# Editing a minibinder against thioredoxin

The target is thioredoxin: MIKVMSPSALEEQTKERALVVFSAPAWCAPCRALKPHVEALSNEVDYPVVDVDIDEAEAIRVMYDVMSVPRIYEFVNGEPVRELKGRTILALRTELAAE

The starting binder is: NPRRTQEKFMLNDEQYEQLAAALARILEREKRAIRARYGGSEEGRRRIREATADYERGIRILERMRDAYHELMRRRAQ

A model of the two together, with the target as the first chain:
């Protein structure tokens, strides 16, 4: 996964297709449980899987009004197009295959 | 792949103003912290330029979300 902390870095990674994972590993146990699944997913897709720690990336959290974590957005051409609800690699693969 | 923009990822004018104002407050807090630590030094000025550029890119992203909302409303008014 690719860690970003600023709006500029996020824009660079989401120019085309990307997944953006919002997390708070310091206090969010479900985020820590999710991490190996999204890391494994990042190794099998050909687009960026981006890690945003909302405690380090306040501007990004505010921009997307992220009120709870974990949260996973699929981006296409610089814009978020859906939220993924899967929390295992199998569930995420299934969601990504469904359009 | 056809791009699908869901309404949840758009901003009406009021939402845009709220989030833009929040980004502005973040920038001003960062500028105050930079000045407190680095003063008017070249490093301080550089850090302020970087923070401002980040803010400006954030604003452009919010503007696109607002523009998407206006396009949706235009289509619905037809």
């Amino acid at each position: 996964m690719i860690k970003v902390m600023s709006p500029s870095a996020l824009e660079e990674q989401t120019k085309e297709r990307a997944l953006v994972v919002f997390s708070a590993p310091a206090w969010c146990a479900p985020c820590r449980a999710l991490k190996p699944h999204v890391e494994a997913l990042s190794n099998e897709v050909d687009y960026p899987v981006v890690d945003v720690d909302i405690d380090e990336a306040e501007a990004i959290r505010v921009m997307y009004d992220v009120m709870s974590v974990p949260r996973i957005y699929e981006f296409v051409n610089g814009e978020p197009v859906r939220e993924l609800k899967g929390r295992t690699i199998l569930a995420l693969r299934t969601e990504l295959a469904a359009e | 792949n056809p791009r699908r923009t869901q309404e949840k990822f758009m901003l009406n004018d009021e939402q845009y103003e709220q989030l833009a104002a929040a980004l502005a407050r973040i920038l001003e807090r960062e500028k105050r912290a930079i000045r407190a630590r680095y003063g008017g030094s070249e490093e301080g000025r550089r850090r302020i330029r970087e923070a401002t550029a980040d803010y400006e890119r954030g604003i452009r992203i919010l503007e696109r979300m607002r523009d998407a909302y206006h396009e949706l409303m235009r289509r619905r008014a037809q």

All structures and effects on binding are computed estimates, untested by experiment.

## G58W

For binding to the target, G58W is predicted to be strongly detrimental. The glycine, in binder helix 3, only grazes target P7 and M63, and with tryptophan there the binder cannot be placed with confidence. Glycine lets a helix approach another surface closely, so the large indole probably has no room. The starting binder remains the working design.

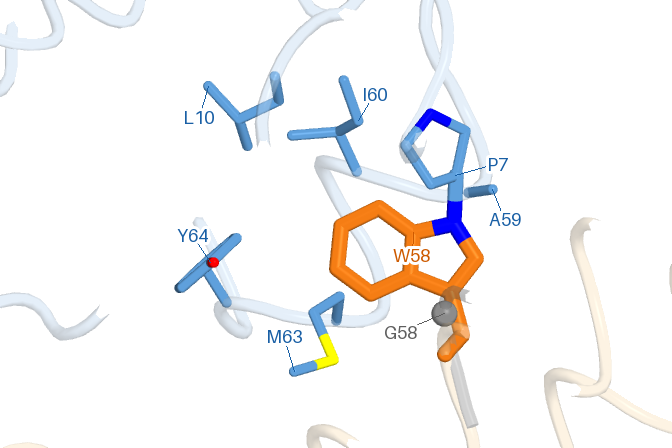
Binder G58W near target P7, M63 and Y64, with the old side chain in gray, the new one in orange and target residues in blue. The close-ups each come from a single predicted structure, whose polar contacts are dashed; the text follows the consensus of the predictions, so the two can differ.

## D54V

When D54V is evaluated for its effect on binding, the computed call is unfavorable. In binder helix 3, D54 rests against target P7 and hydrogen-bonds to both the backbone and the side chain of S8. Valine keeps the proline contact, but its side chain cannot accept hydrogen bonds, which likely explains the decline. Binder R57 also loses its packing against target S8. The aspartate stays.

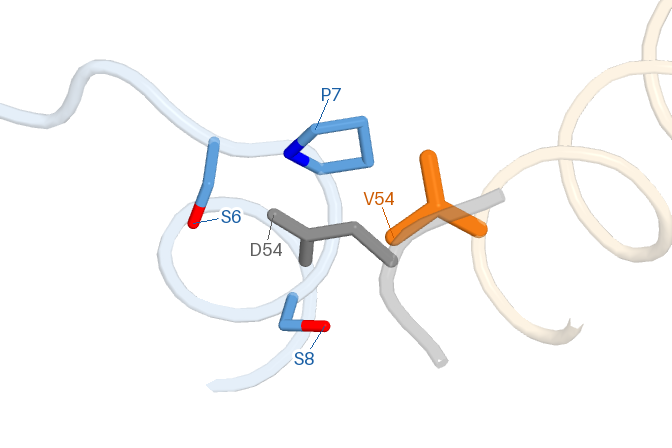
Binder D54V beside target S6, P7 and S8.

## R3T

The R3T mutant is expected to gain affinity for the target. R3, in a loop near the binder's N-terminus, brushes target V81, while threonine makes no lasting contact. Elsewhere, binder K8, A22 and R64 settle against target E83, V62 and E79, respectively, and binder R57 loses its hydrogen bond to target S8. The benefit may therefore be indirect. R3T enters the working design.

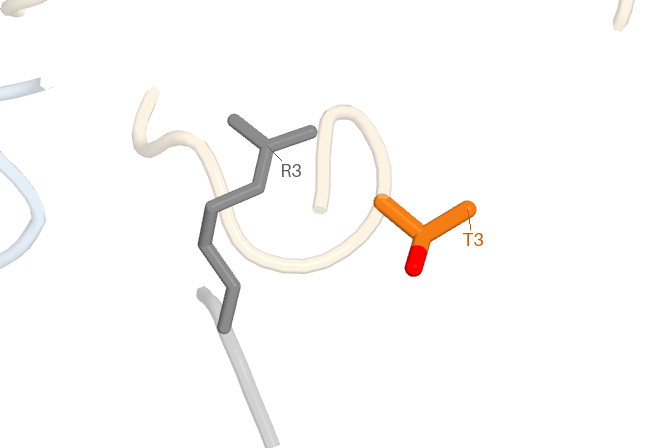
Binder R3T, with the old binder laid onto the new pose and no target residue close enough to draw.

## T52I

After T52I, the binder is predicted to lose affinity relative to the working design. Neither side chain at this helix 3 position engages the target steadily. Yet the pose shifts, and binder K8, F9 and R64 lose their packing against target E83, R82 and E79, respectively. A residue outside the interface can apparently affect how the binder sits, though the contacts do not show how. T52 is retained.

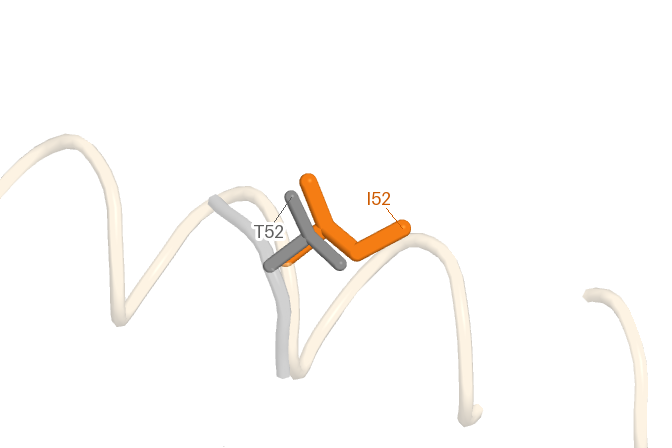
Binder T52I, with no target residue near enough to show.

## M65E

Per the model, M65E probably lowers affinity sharply. Methionine in binder helix 3 lies against the ring of target Y64, whereas glutamate finds no stable partner. Beyond the lost contact, a plausible cost is the negative charge, which is hard to accommodate near a largely nonpolar patch with nothing to pair with. The edit is dropped.

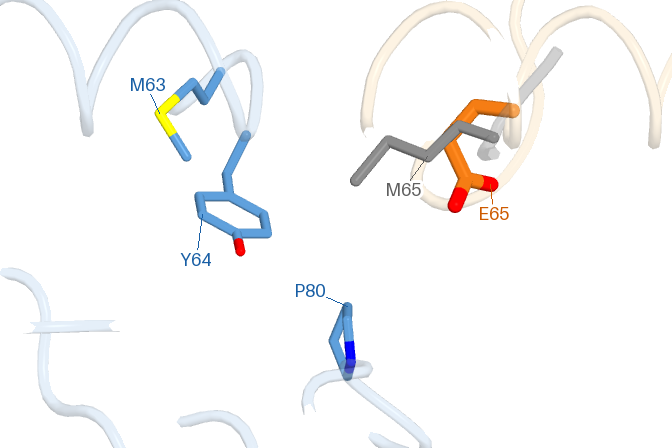
Binder M65E near target M63, Y64 and P80.

## R29Q

The affinity prediction for R29Q is a steep decline from the working design. R29, in binder helix 2, forms a salt bridge with target E58. Glutamine is shorter and uncharged, and it holds no contact there. Binder K8 and F9 also lose packing along target V81 to E83, suggesting that the charge pair helps steady the wider interface. The arginine stays.

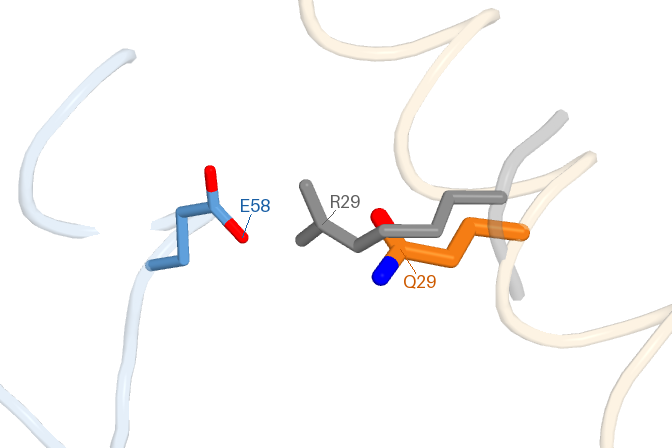
Binder R29Q beside target E58.

## L23E

For binding to the target, L23E is modeled as highly detrimental. Leucine in binder helix 2 nestles against target A59 and V62, and the glutamate mutant yields no reliable pose. Those nonpolar side chains offer a carboxylate nothing in exchange for the water it would shed, which is the likely problem. The working design keeps L23.

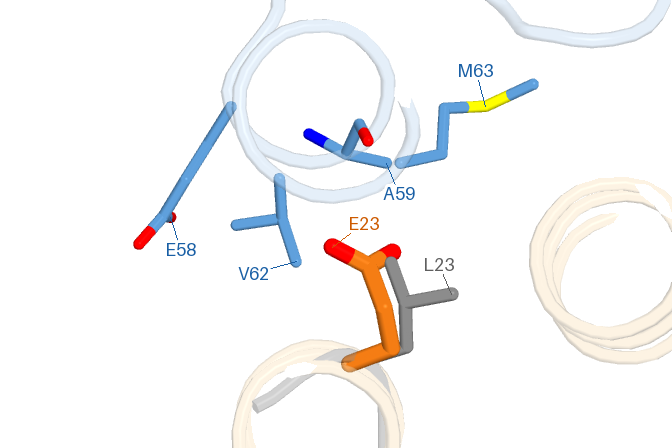
The L23E mutant laid onto the earlier design's pose, near target E58, A59, V62 and M63.

## L23W

The computed verdict on binding for L23W is strongly unfavorable. Tryptophan keeps leucine's contact with target A59, gives up V62 and reaches P7 and M63. The pose shifts, bringing binder T3 and T5 onto the target while binder K8 loses its salt bridge to target E83. Hydrophobicity alone seems insufficient, and the site probably also selects for size and shape. The edit is set aside.

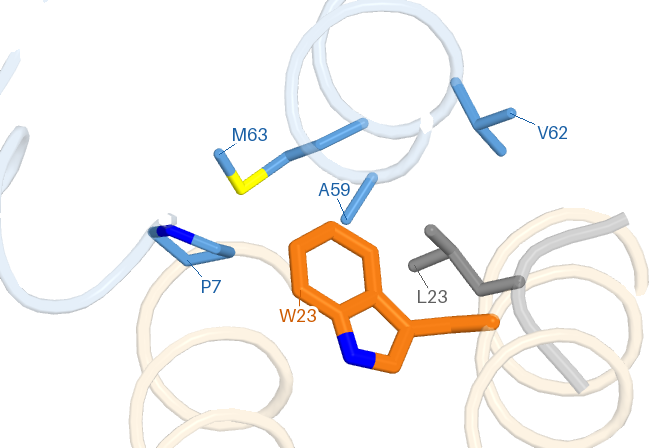
Binder L23W among target P7, A59, V62 and M63.

## D54T

The D54T mutant is expected to suffer a large loss of affinity. Like valine, threonine touches target P7 but loses both of aspartate's hydrogen bonds to S8, despite having a hydroxyl. Binder M65 also comes away from target Y64. Both substitutions point to a need for the carboxylate's reach and geometry, so D54 remains.

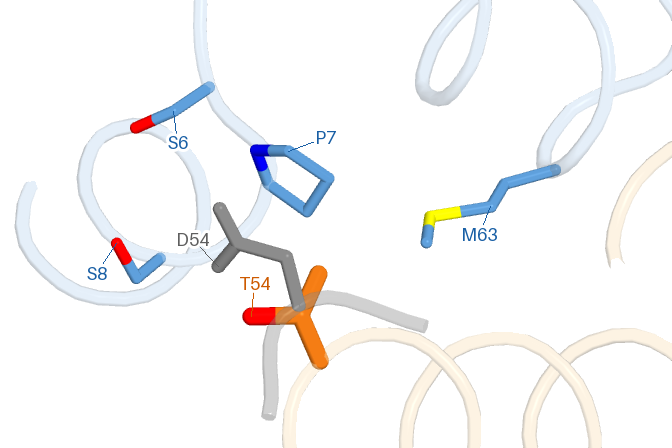
Binder D54T with target S6, P7, S8 and M63.

## M65V

After M65V, the binder shows a large drop in predicted affinity. Valine loses methionine's contact with target Y64 and makes no steady replacement, while binder K8 and F9 lose packing along target V81 to E83. A short, β-branched side chain may both lack reach and suit helix 3 poorly. The working design is unchanged.

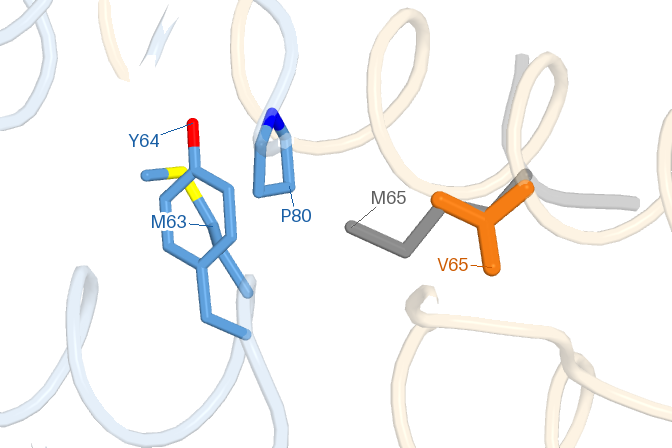
Binder M65V near target M63, Y64 and P80.

## I26H

Per the model, I26H probably leaves affinity about where it is. Isoleucine in binder helix 2 contacts target E58, A59 and V62, and histidine keeps E58 and A59. Elsewhere, binder T3 and T5 engage the target as binder K8 leaves target E83. Position 26 seems to tolerate a more polar residue, perhaps because it borders a charged one. With no clear gain, the edit is not carried forward.

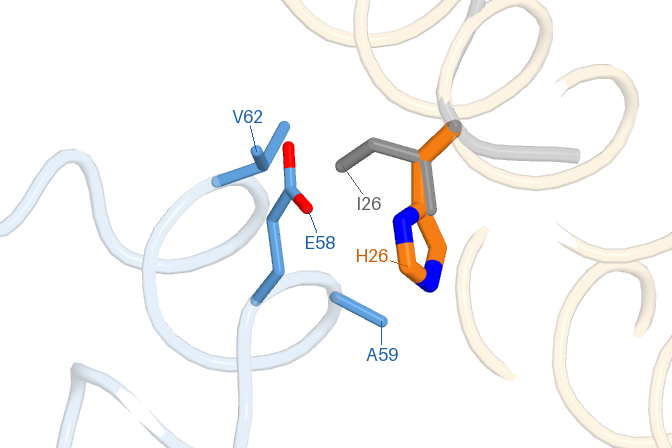
Binder I26H beside target E58, A59 and V62.

## F9V

The affinity forecast for F9V is a major decline from the working design. The phenyl ring, in binder helix 1, spreads across target Y73, P80, V81 and R82. Valine reaches only P80, the pose moves, and the salt bridge from binder K8 to target E83 breaks. This surface appears to need a broad side chain to cover it. F9 stays.

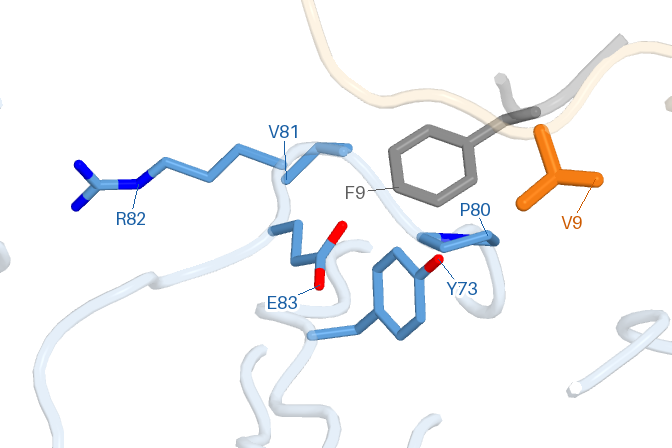
Binder F9V facing target Y73, P80, V81, R82 and E83.

## M65Q

For binding to the target, M65Q is predicted to be strongly beneficial. Glutamine only skims target Y64 and E79, so methionine's packing against Y64 is evidently dispensable. Being uncharged and unbranched near the backbone, glutamine may avoid the drawbacks of glutamate and valine.

Elsewhere, binder T3 hydrogen-bonds to the backbone of target V81, and binder T5 lies against target Y73 and P80. Binder K8 loses its salt bridge to target E83 but escapes the like charge of target K85. The same changes accompany I26H and L23W without a gain, so the contacts do not fully explain this result. M65Q joins R3T in the working design.

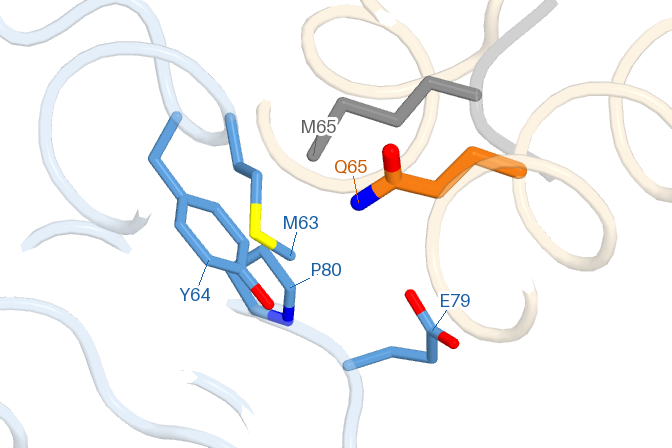
Binder M65Q near target M63, Y64, E79 and P80.

## L19M

When L19M is assessed for binding, the computed call is neutral. Leucine in binder helix 2 makes only glancing contact with target V62 and M63, while the longer, more flexible methionine settles against M63. A closer contact need not improve a design, and L19 is retained.

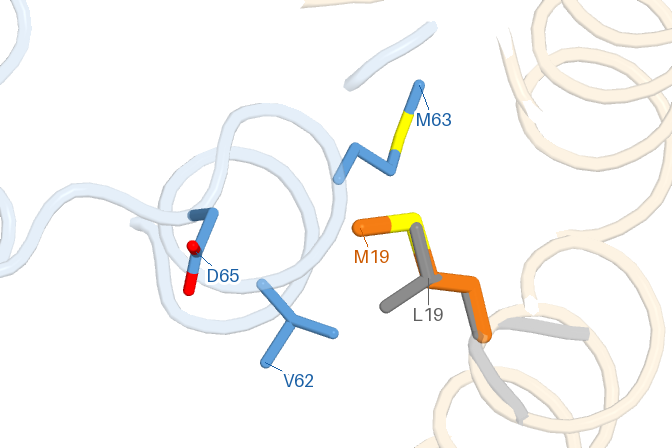
Binder L19M near target V62, M63 and D65.

## R57A

The R57A mutant is predicted to gain affinity. Arginine in binder helix 3 lies along target S8 and E11 and forms a salt bridge with E11. Alanine tucks against target P7 and S8, and binder R60 takes over the salt bridge. The likely advantage is a snug fit for the small, helix-favoring residue while E11 stays paired. R57A is carried forward with R3T and M65Q.

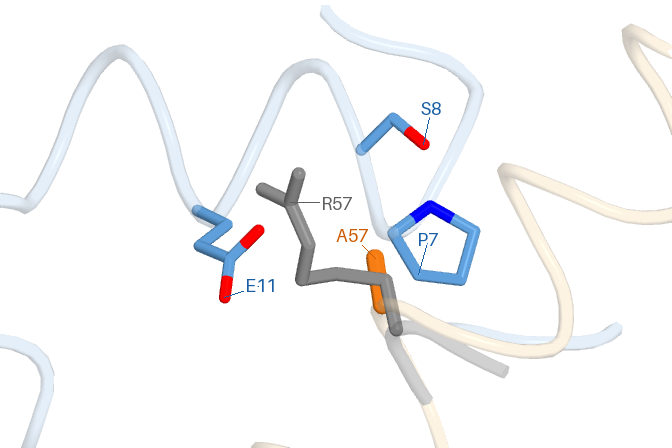
Binder R57A beside target P7, S8 and E11.

## G58A

After G58A, the binder is expected to roughly match the working design in affinity. The added methyl turns glycine's faint contacts with target P7 and M63 into packing. Binder D54 gains contact with target P7 but loses S6, and binder I26 loses target A59, so gains and losses may cancel. The site apparently has room for a methyl, though not an indole. Glycine stays.

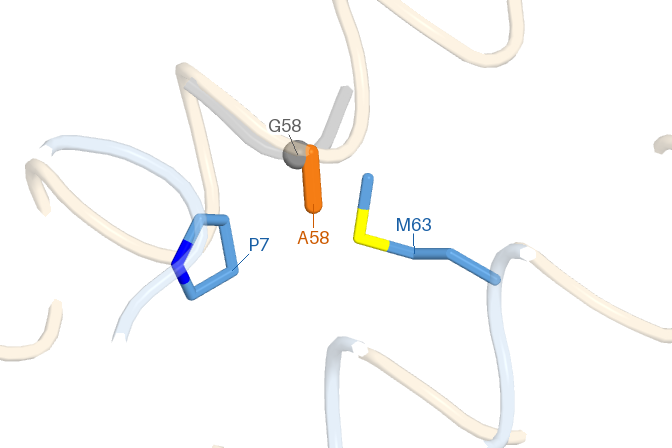
Binder G58A beside target P7 and M63.

## R64K

Per the model, R64K probably does not alter affinity appreciably. Arginine in binder helix 3 forms a salt bridge with target E79, whereas lysine hydrogen-bonds to the backbone of target N77. The positive charge is preserved, and one polar contact seems to substitute for the other. The working design keeps R64.

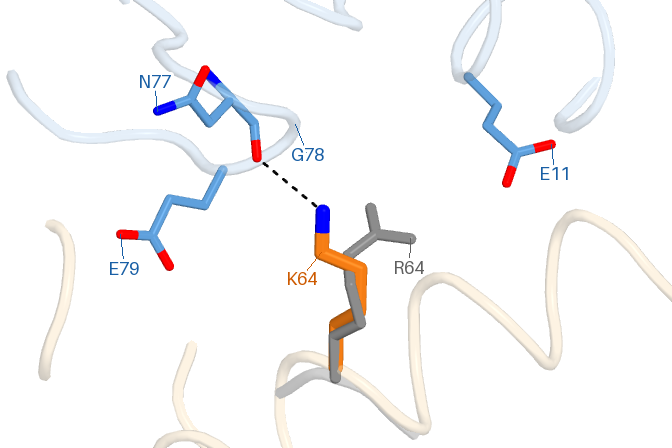
Binder R64K near target E11, N77, G78 and E79.

## F9E

The affinity estimate for F9E is a steep decline from the working design. Binder F9 now rests on target Y64, Y73 and P80, and glutamate exchanges all of these for contact with target E79, another acid. The hold of binder T3 and T5 on the target weakens too. As with valine, losing the ring is the likely cause, and charge repulsion may add to it. The edit is dropped.

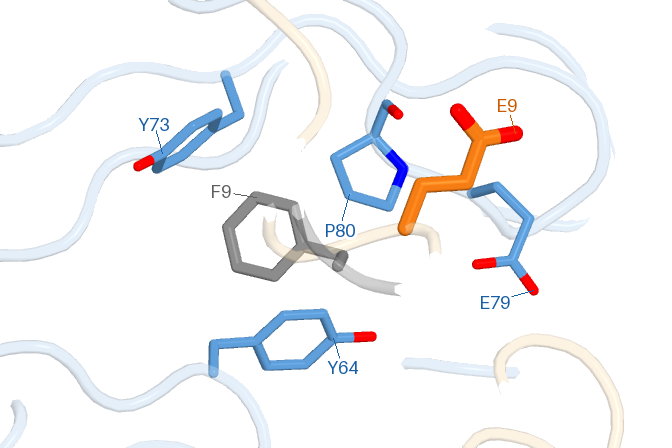
Binder F9E among target Y64, Y73, E79 and P80.

## A53L

For binding to the target, A53L is predicted to be neutral. This residue in binder helix 3 hydrogen-bonds to target S8 through its own backbone, which leucine does just as alanine does. The larger side chain adds no contact, which probably explains the unchanged outcome. A53 stays.

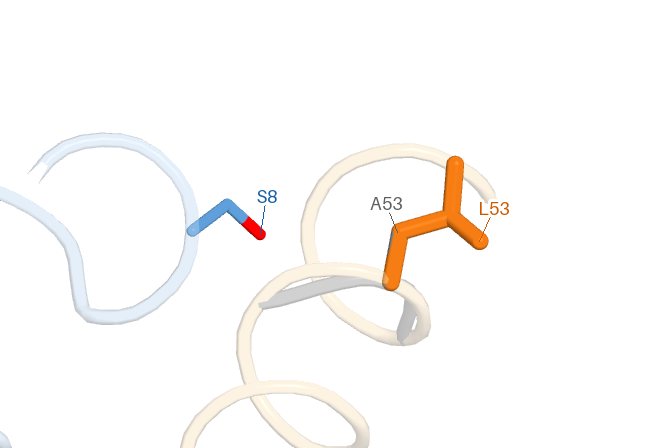
Binder A53L beside target S8.

## The resulting design

The best design combines R3T, M65Q and R57A. It has a confidently modeled interface and is predicted to bind far better than the starting binder.

Its sequence is: NPTRTQEKFMLNDEQYEQLAAALARILEREKRAIRARYGGSEEGRRRIREATADYEAGIRILERQRDAYHELMRRRAQ

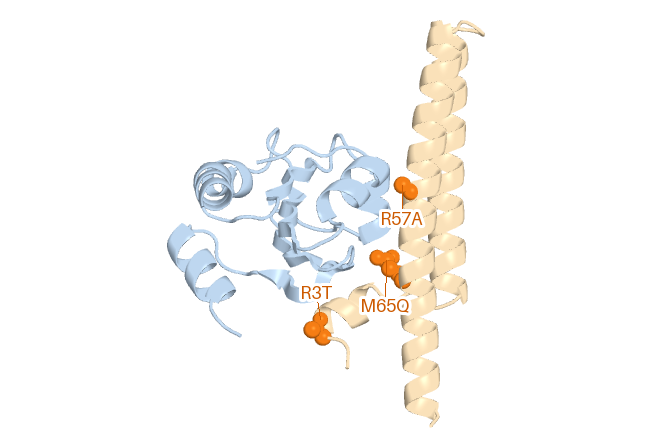
The whole final complex, with the target in pale blue, the binder in pale orange and side chains that differ from the start as orange spheres.

## What thioredoxin wants from a binder

The predictions favor well-fitted nonpolar contacts on two patches. An aromatic ring at binder position 9 covers target Y64, Y73 and P80. A medium-sized aliphatic residue at binder position 23 meets the target helix bearing A59, V62 and M63, supported by binder L19, I26, I61 and L62. Shrinking position 9, enlarging position 23 to tryptophan or putting glutamate at either is strongly disfavored.

The favored polar anchors are binder R29, paired with target E58, and binder D54, hydrogen-bonded to target S6 and S8. The uncharged replacements tried at these positions all fare worse. Small residues suit the approach to target P7: alanine at binder position 57, with R60 available to pair with target E11, and glycine or alanine at binder position 58, where bulk is best avoided.

At binder position 65, the predictions prefer glutamine to methionine and strongly disfavor glutamate and valine. They also favor threonine over arginine at position 3 and over isoleucine at position 52, so residues with little direct contact still deserve care. Binder positions 19, 26, 53 and 64 each tolerate the one alternative tried, with no predicted gain in affinity.